# Designing an antibody Fv against a Faecalicatena contorta acyl carrier-related protein

The target is the peptide maturation system acyl carrier-related protein of Faecalicatena contorta, or possibly one domain of it.

Target sequence (residues cited without a prefix): MCTINEFNKIMVKRSGIDFSQNTQLWNTPLLGNELNIPVRELILIYFDIESVFKFKVPEDEIIEGCFKTYDSILKMIKKYVTLEY

Starting Fv (heavy chain H: and light chain L:, each numbered sequentially): VH: DVQLQESGPSLVKPSQTLSLTCSVTGDVKKEIYWSWIRKFPGNRLEYMGYVKDDGSTVYNPSLKSRISITRDTSKNQYYLDLNSVTTEDTATYYCANYPLDYWGQGTLVTVSA VL: DIVLTQSPATLSVTPGNSVSLSCRASQSVIFGVHWYQQKSHESPRLLIKAASIRVSGIPSRFSGSGSGTDFTLSINSVETEDFGMYFCQQSLTEPPTFGGGTKLEIK

Predicted starting complex, target first:
Amino acid sequence: MCTINEFNKIMVKRSGIDFSQNTQLWNTPLLGNELNIPVRELILIYFDIESVFKFKVPEDEIIEGCFKTYDSILKMIKKYVTLEY
Amino acid sequence: DVQLQESGPSLVKPSQTLSLTCSVTGDVKKEIYWSWIRKFPGNRLEYMGYVKDDGSTVYNPSLKSRISITRDTSKNQYYLDLNSVTTEDTATYYCANYPLDYWGQGTLVTVSA
Amino acid sequence: DIVLTQSPATLSVTPGNSVSLSCRASQSVIFGVHWYQQKSHESPRLLIKAASIRVSGIPSRFSGSGSGTDFTLSINSVETEDFGMYFCQQSLTEPPTFGGGTKLEIK
């Protein structure tokens, strides 16, 4: 239904961060020192995205670093959700 | 920072249960996953399993019938029980957080008659 | 299980020279492997997470690269404190698995 609302639920569940209330963090590296999200949680975010949004994340998105930040993941979701009418 | 320390017996007889305790101090609130890993003679590492703060567990399938990992949140302690041990369970046992950036010092457990 | 194969098993190097350690996965590890150092009588120490992210406090001479099934740990200008065992580890599937290790020793 609402792409950003569903994505924010995943991020709260996995990271404990409500990015809708922390827009200054949208481009902060998830695995970096400030946010320091465990890699296992990032993997779970990846699986949750595929389950919730019903698409398989292309391998080239991961290679190109789409899972680096909240913003880059959101942009990737919007790209593939829109394409899958 | 988080500090971890293993404790328990250094010698266990075959067919008995190996029981170890991991005591954790420091800023434990940031850590969600608590793991047990062992290193066999010959430097081979095996991830045994973990427990999350919500009590859920994931075990290595090769150990699933014999392993139990539990937590006492009031004591900041995590426990490993490995049932029905054999001499092949002789190893150095480590507790660690995830992403495995804090490890205990390790404790050698020998399984011998 | 994802099998990680490390090569070479032993790598002899003169301090000051650079080395690369290989880790190959039996299937794609889409977020990469993690690299650990273990010196004699010490616990493992995490160096690199997610293929290329150096952990805080790890010297810049350590770097990681690779994707898919092929991963490399590089040590530029090896120092005497770098000798020991190096392990790669995947956390994509359960159970997490380790490679067999590469021993880095003085030539």

Every structure and outcome here is a computational prediction about the binding interface, not a measurement.

## Design 1: H:P99N + L:I30L + L:S91L + L:P96L

Problem: What follows from replacing two CDR3 prolines and installing three light-chain leucines?

Solution: This design is predicted to bind better than the start and becomes the incumbent. H:N99 meets P38, where proline had no lasting contact. L:L30 keeps Y46 and I62 and adds E59. L:L91 makes a backbone hydrogen bond to R40, which serine only grazed, while L:L96 stays clear of the target. H:Y98 gains contact with E41 as H:Y33 loses R40. Broader coverage probably helps, though no single swap can claim the credit.

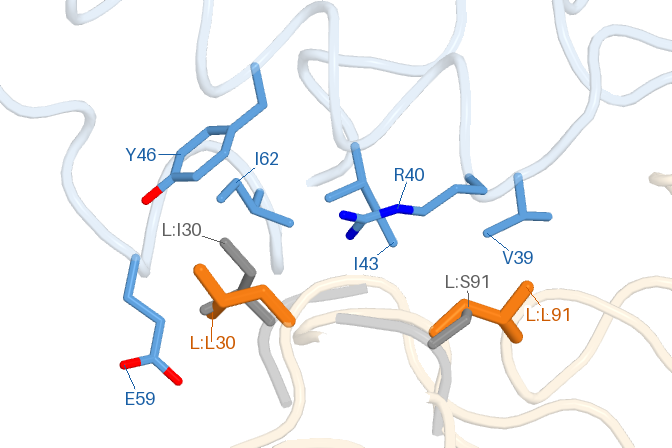
L:I30L and L:S91L beside V39, R40, I43, Y46, E59 and I62, with old side chains gray, new ones orange and target residues blue. Only one of the repeated predictions is pictured each time, with dashes for its possible hydrogen bonds; a bond that most other predictions lack is treated as absent in the text.

## Design 2: H:Y33F + L:S28A + L:A50G

Problem: Do two CDR1 hydroxyls and a CDR-L2 methyl matter?

Solution: Without them, the Fv is predicted to bind far worse, and no reliable pose emerges. Alanine cannot make L:S28's side-chain hydrogen bond to E59, which is one possible cause. The other two positions had only marginal contacts.

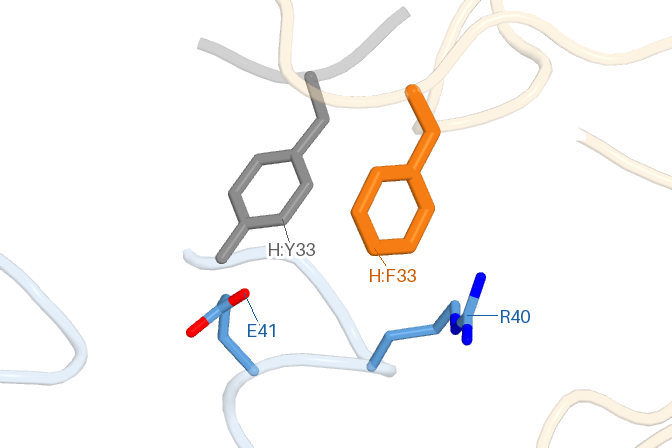
H:Y33F near R40 and E41.

## Design 3: L:A50L + L:I53P + L:S56D + L:L91F

Problem: How does the Fv take a remodelled CDR-L2 and an aromatic ring in CDR-L3?

Solution: It is predicted to bind far worse than the incumbent. L:L50 leans on the target's L31 and V39, and L:D56 hydrogen-bonds to N33. However, L:P53 gives up L31, and L:F91 trades the R40 backbone bond for contact with V39. L:H34 loses V39 and L:F31 loses L42, suggesting that the added bulk displaces existing contacts.

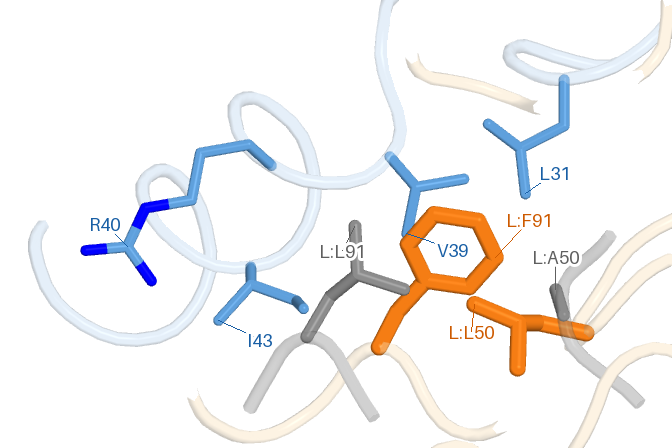
L:L91F and L:A50L with target L31, V39, R40 and I43.

## Design 4: H:Y33R + L:S28H + L:E94I

Problem: What if CDR-H1 gains a positive charge, CDR-L1 a histidine, and CDR-L3 loses an acid?

Solution: The result is predicted to bind worse. H:R33 forms a salt bridge with E41, but L:I94 cannot keep glutamate's bridge to R40, and L:H28 only brushes E59 where serine made a hydrogen bond. One new ion pair apparently does not repay two lost polar links.

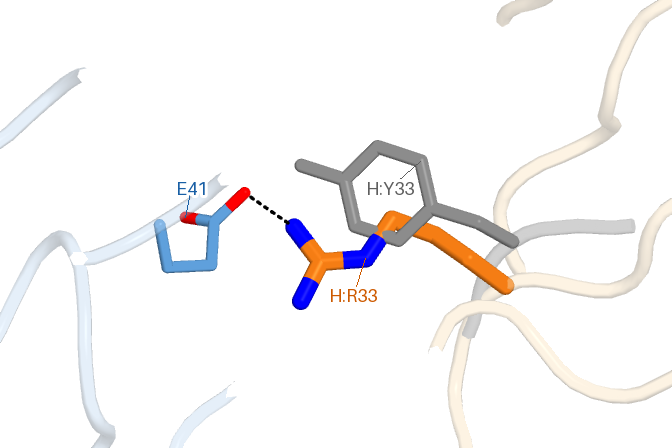
H:Y33R next to E41.

## Design 5: L:S28N + L:L30V + L:E94G

Problem: Can CDR-L1 take an amide and a shorter branch while CDR-L3 takes a glycine?

Solution: This combination is predicted to bind far worse. L:N28 preserves the hydrogen bond to E59, so the damage probably lies elsewhere. L:V30 reaches only I62, dropping Y46 and E59, and L:G94 has no side chain to pair with R40.

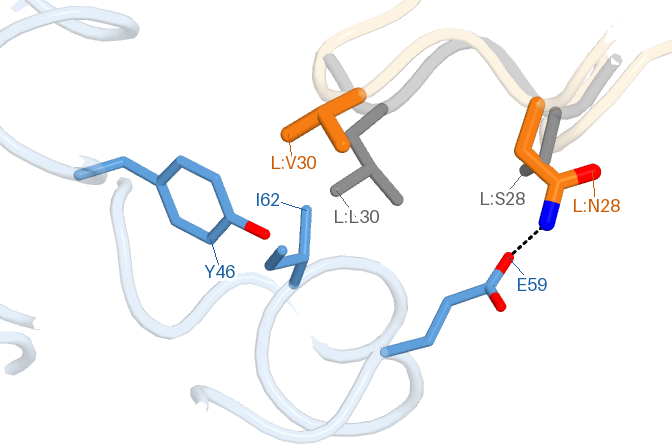
L:L30V and L:S28N facing Y46, E59 and I62.

## Design 6: H:Y98W + L:A50Y + L:T93V

Problem: What do larger aromatics in CDR-H3 and CDR-L2 do, alongside a CDR-L3 valine?

Solution: The Fv is predicted to bind far worse, with no trustworthy placement on the target. In the incumbent, H:Y98 lies against P38, R40 and E41 and hydrogen-bonds to E41. Tryptophan lacks its hydroxyl, and L:Y50 may crowd the target's L31 and V39, but neither explanation can be confirmed.

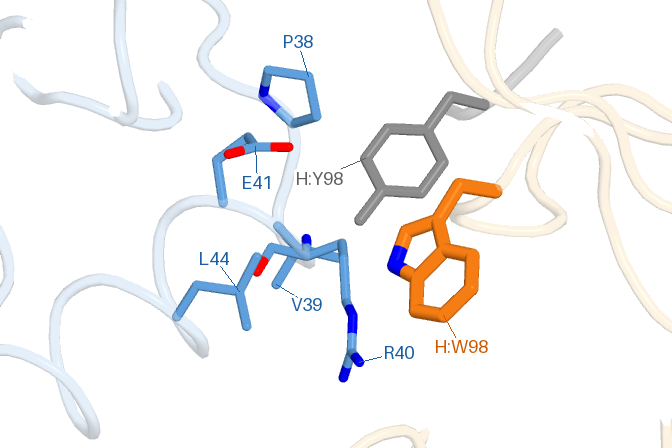
H:Y98W among P38, V39, R40, E41 and L44.

## Design 7: H:Y33N + H:S35I + L:L92F

Problem: What happens when CDR-H1 gives up a ring and gains an isoleucine, while CDR-L3 gains a ring?

Solution: The design is predicted to bind better, and all three swaps pass into the new incumbent. L:F92 keeps leucine's backbone hydrogen bond to R40 and adds contacts with I43, Y46 and F47. A flat, nonpolar ring suits this hydrophobic, aromatic stretch of helix and is the likeliest source of the gain. Neither heavy-chain residue touches the target consistently, though indirect effects are possible.

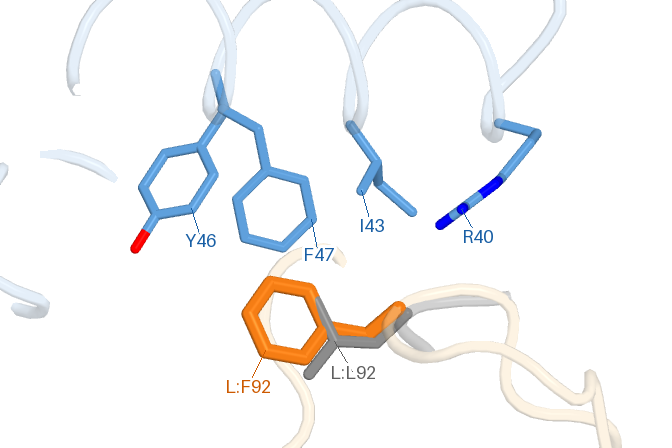
L:L92F against R40, I43, Y46 and F47.

## Design 8: L:F31Y + L:H34W + L:E94W

Problem: How do three bulkier residues fare in CDR-L1 and CDR-L3?

Solution: Together they are predicted to bind far worse. L:F31 touched L42, I43, Y46, I62 and F67. Tyrosine gains the target's L31 and a hydrogen bond to the F67 backbone, but loses Y46 and I62. L:W34 keeps V39, while L:W94 forfeits the R40 salt bridge. The pose also moves, perhaps pushed by the bulk, separating H:Y98 from E41 and H:N99 from P38.

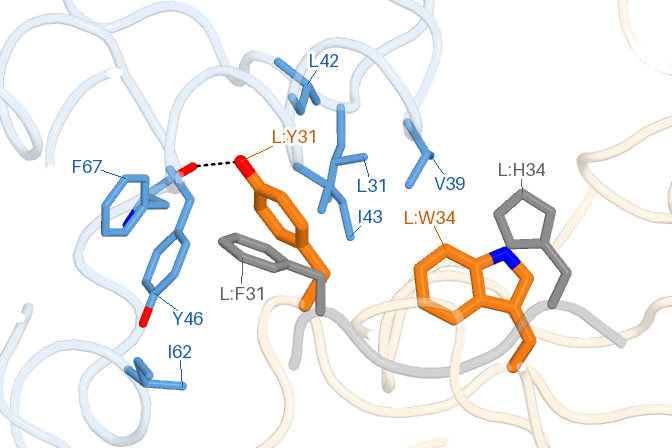
L:F31Y and L:H34W with target L31, V39, L42, I43, Y46, I62 and F67.

## Design 9: L:S28N + L:A50R + L:I53L + L:L91Q

Problem: What comes of swaps across all three light-chain CDRs, including an arginine in CDR-L2?

Solution: The variant is predicted to bind far worse, and its position on the target is uncertain. L:A50 sat near the target's nonpolar L31 and V39, plausibly a poor home for a long, charged side chain.

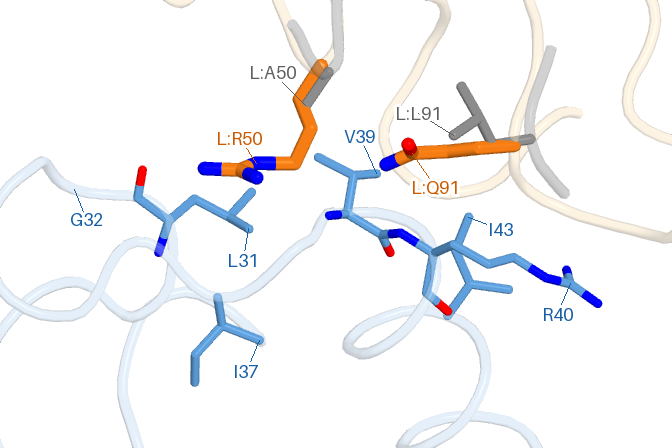
L:L91Q and L:A50R, overlaid on the incumbent's pose, near target L31, V39, R40 and I43.

## Design 10: L:L30F + L:F31D + L:L91V

Problem: Suppose CDR-L1's ring moves back one position, an acid takes its place, and CDR-L3 gets a valine?

Solution: Such an Fv is predicted to bind far worse. No dependable pose is found, but aspartate would put a charge in the hydrophobic patch that L:F31 covers, where shedding water is likely to be costly.

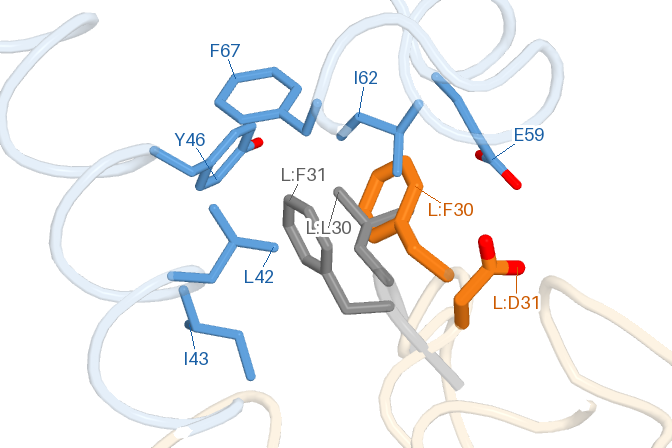
L:F31D and L:L30F, overlaid on the incumbent's pose, beside L42, I43, Y46, I62 and F67.

## Design 11: H:I35S + L:L30I + L:L91V

Problem: What is the effect of two CDR1 reversions plus a CDR-L3 valine?

Solution: They leave the Fv predicted to bind worse. L:I30 holds only I62. L:V91 touches V39 and R40 but drops the backbone bond, and neighbouring L:F92 loses both its own R40 bond and Y46. Branching near the backbone may shift these loops. H:S35, like isoleucine, makes no lasting contact.

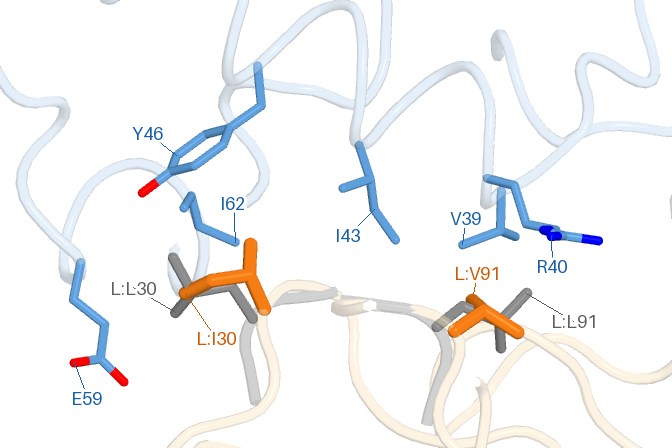
L:L30I and L:L91V with V39, R40, I43, Y46, E59 and I62.

## Design 12: H:E31D + L:L30I + L:F92Q + L:L96P

Problem: Can glutamine stand in for the CDR-L3 ring, alongside two reversions and a shorter CDR-H1 acid?

Solution: Compared with the incumbent, this design is predicted to bind worse. L:Q92 only grazes I43, surrendering Y46, F47 and the R40 bond, which supports the ring's importance. L:I30 and L:S28 both lose E59. The other two swaps make little or no contact.

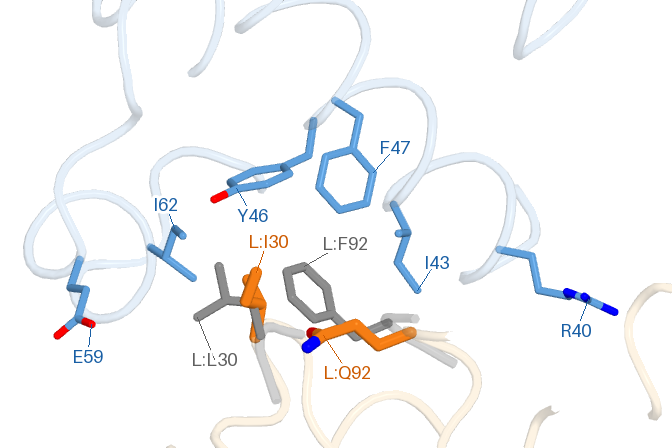
L:L30I and L:F92Q near R40, I43, Y46, F47, E59 and I62.

## Design 13: H:Y98R + H:N99Y + L:F31M + L:F92L

Problem: What if CDR-H3 is rewritten and two light-chain rings become aliphatic?

Solution: The Fv is predicted to bind far worse. Despite its opposite charge, H:R98 scarcely reaches E41, although H:Y99 touches it and P38. L:M31 loses Y46 and I62, and L:L92 retains only its backbone bond. These side chains seem unable to cover the hydrophobic surface as the rings do.

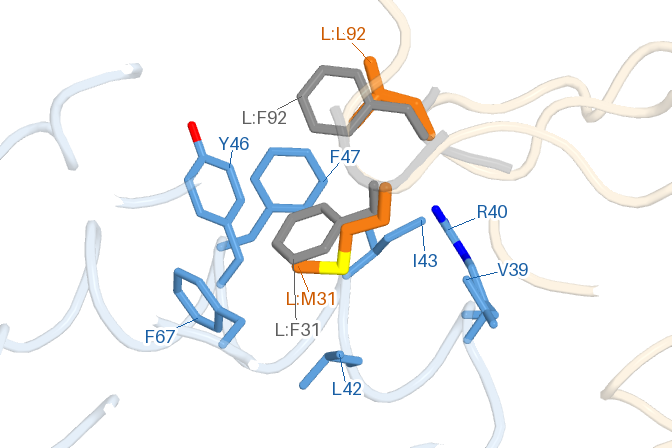
L:F31M and L:F92L with V39, R40, L42, I43, Y46, F47 and F67.

## Design 14: H:Y98F + L:F31M + L:S56K + L:L91Q

Problem: How does removing the CDR-H3 hydroxyl combine with three flexible light-chain residues?

Solution: The combination is predicted to bind far worse. H:F98 keeps only R40, and L:M31 only L42 and I43. L:Q91 preserves the backbone bond and L:K56 stays peripheral near N33, so the first two swaps are the likelier causes.

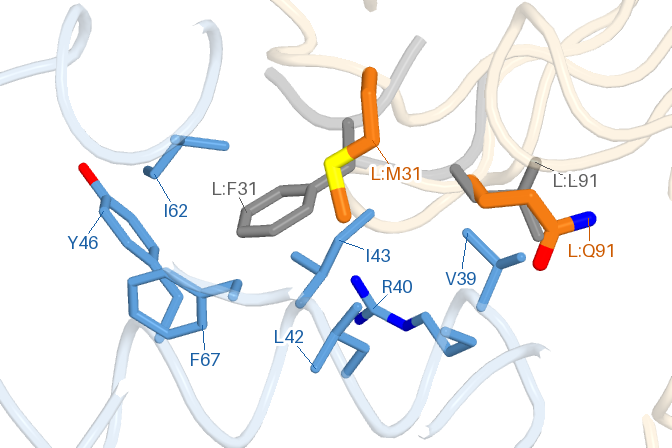
L:F31M and L:L91Q beside V39, R40, L42, I43, Y46, I62 and F67.

## Design 15: H:N99L + L:F31Q + L:S56G + L:T93I

Problem: What happens when both CDR3 loops get greasier, CDR-L1 more polar and CDR-L2 more flexible?

Solution: This Fv is predicted to bind far worse and has no convincing pose. Glutamine is probably a poor substitute for L:F31 on a nonpolar surface, though H:L99 also alters the residue facing P38.

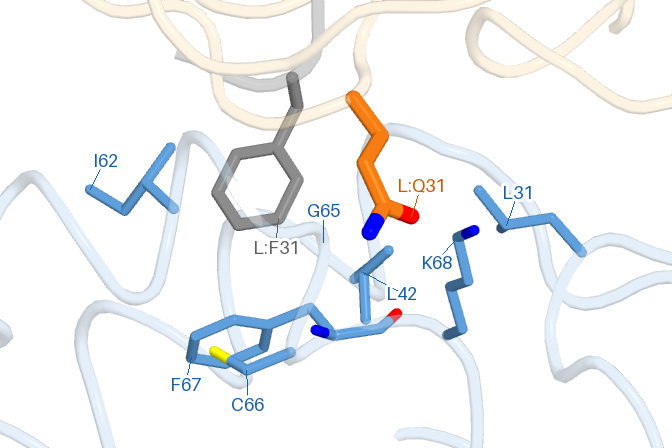
L:F31Q near target L31, L42, I62 and F67.

## Design 16: H:Y98F + L:F31R + L:L91R + L:F92L

Problem: The target carries several acids, so what do two light-chain arginines bring, alongside two nonpolar swaps?

Solution: The variant is predicted to bind far worse, and it cannot be placed reliably. Local chemistry probably matters most: L:R31 would face hydrophobic residues, and L:R91 would lie near the like-charged R40.

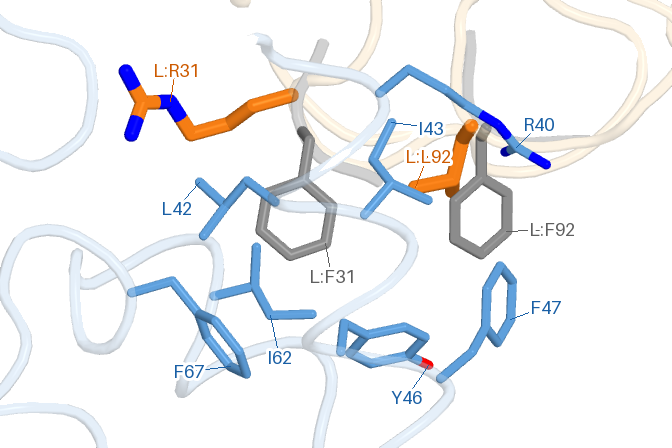
L:F31R and L:F92L, overlaid on the incumbent's pose, with R40, L42, I43, Y46, F47 and F67.

## Design 17: L:S28Y + L:F31V + L:L96R

Problem: What follows if CDR-L1 gains tyrosine and valine while CDR-L3 gains arginine?

Solution: The design is predicted to bind far worse. L:Y28 rests against E59 without serine's hydrogen bond. L:V31 is nonpolar but small, reaching just V39 and I43. L:R96 brings a positive charge close to R40, which likely repels it.

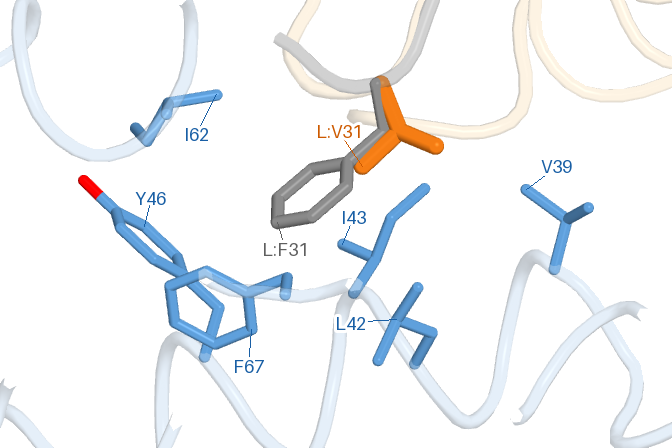
L:F31V facing V39, L42, I43, Y46, I62 and F67.

## Design 18: H:Y98F + L:S28I + L:A50I + L:F92Y

Problem: How does the Fv respond when two CDR3 rings exchange a hydroxyl and two small residues become isoleucine?

Solution: It is predicted to bind far worse. H:F98 keeps its neighbours but loses the E41 hydrogen bond, and L:I28 loses the one to E59. L:Y92 retains F47 and the R40 bond but not I43 or Y46. L:I50 presses on the target's L31 and V39 while L:K49 loses its bond to N36, perhaps through crowding.

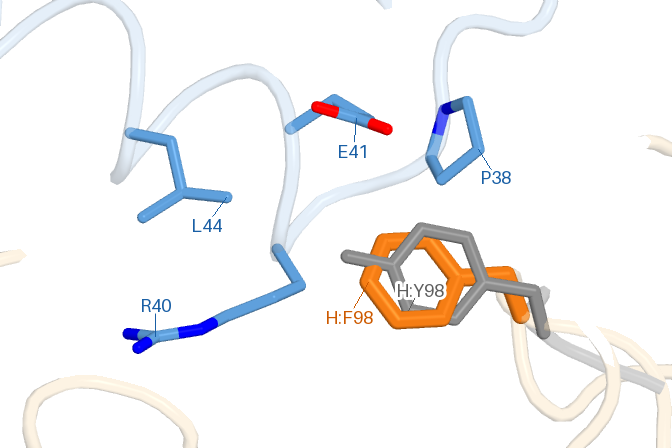
H:Y98F with P38, R40, E41 and L44.

## The final design

Design 7 is the best overall, carrying H:Y33N + H:S35I + H:P99N + L:I30L + L:S91L + L:L92F + L:P96L. It is predicted to bind far better than the start, with moderate confidence in the modelled interface.

Final sequence: VH: DVQLQESGPSLVKPSQTLSLTCSVTGDVKKEINWIWIRKFPGNRLEYMGYVKDDGSTVYNPSLKSRISITRDTSKNQYYLDLNSVTTEDTATYYCANYNLDYWGQGTLVTVSA VL: DIVLTQSPATLSVTPGNSVSLSCRASQSVLFGVHWYQQKSHESPRLLIKAASIRVSGIPSRFSGSGSGTDFTLSINSVETEDFGMYFCQQLFTEPLTFGGGTKLEIK

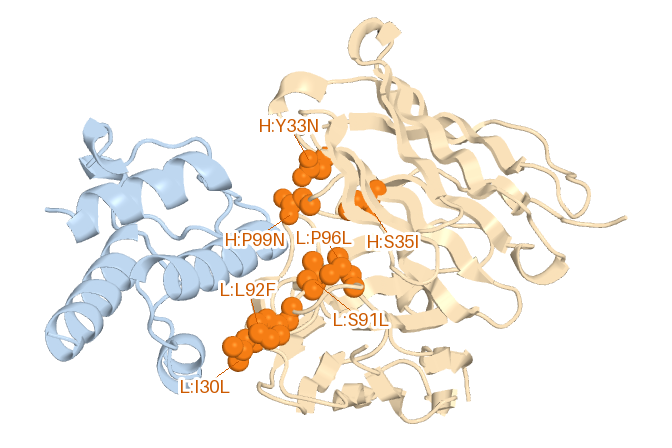
The final complex, with the target pale blue, the binder pale orange and side chains that differ from the start as orange spheres.

## What this target wants

The predictions favor hydrophobic coverage of the target's helices: phenylalanine at L:31 against L42, I43, Y46, I62 and F67, phenylalanine at L:92 against I43, Y46 and F47, and leucine at L:30 spanning Y46, E59 and I62.

Around that patch, they favor specific polar partners. L:E94 pairs with R40, which also bonds to the backbones of L:L91 and L:F92. H:Y98 hydrogen-bonds to E41, L:S28 to E59, and framework L:K49 to N36 and the backbone of the target's L31. H:N99 covers P38.

The predictions argue against smaller, polar or charged residues at L:31, positive charge near R40, replacing the alanine at L:50, and giving up those polar links for extra bulk. Because every design combines several swaps, each preference is an inference from recurring patterns.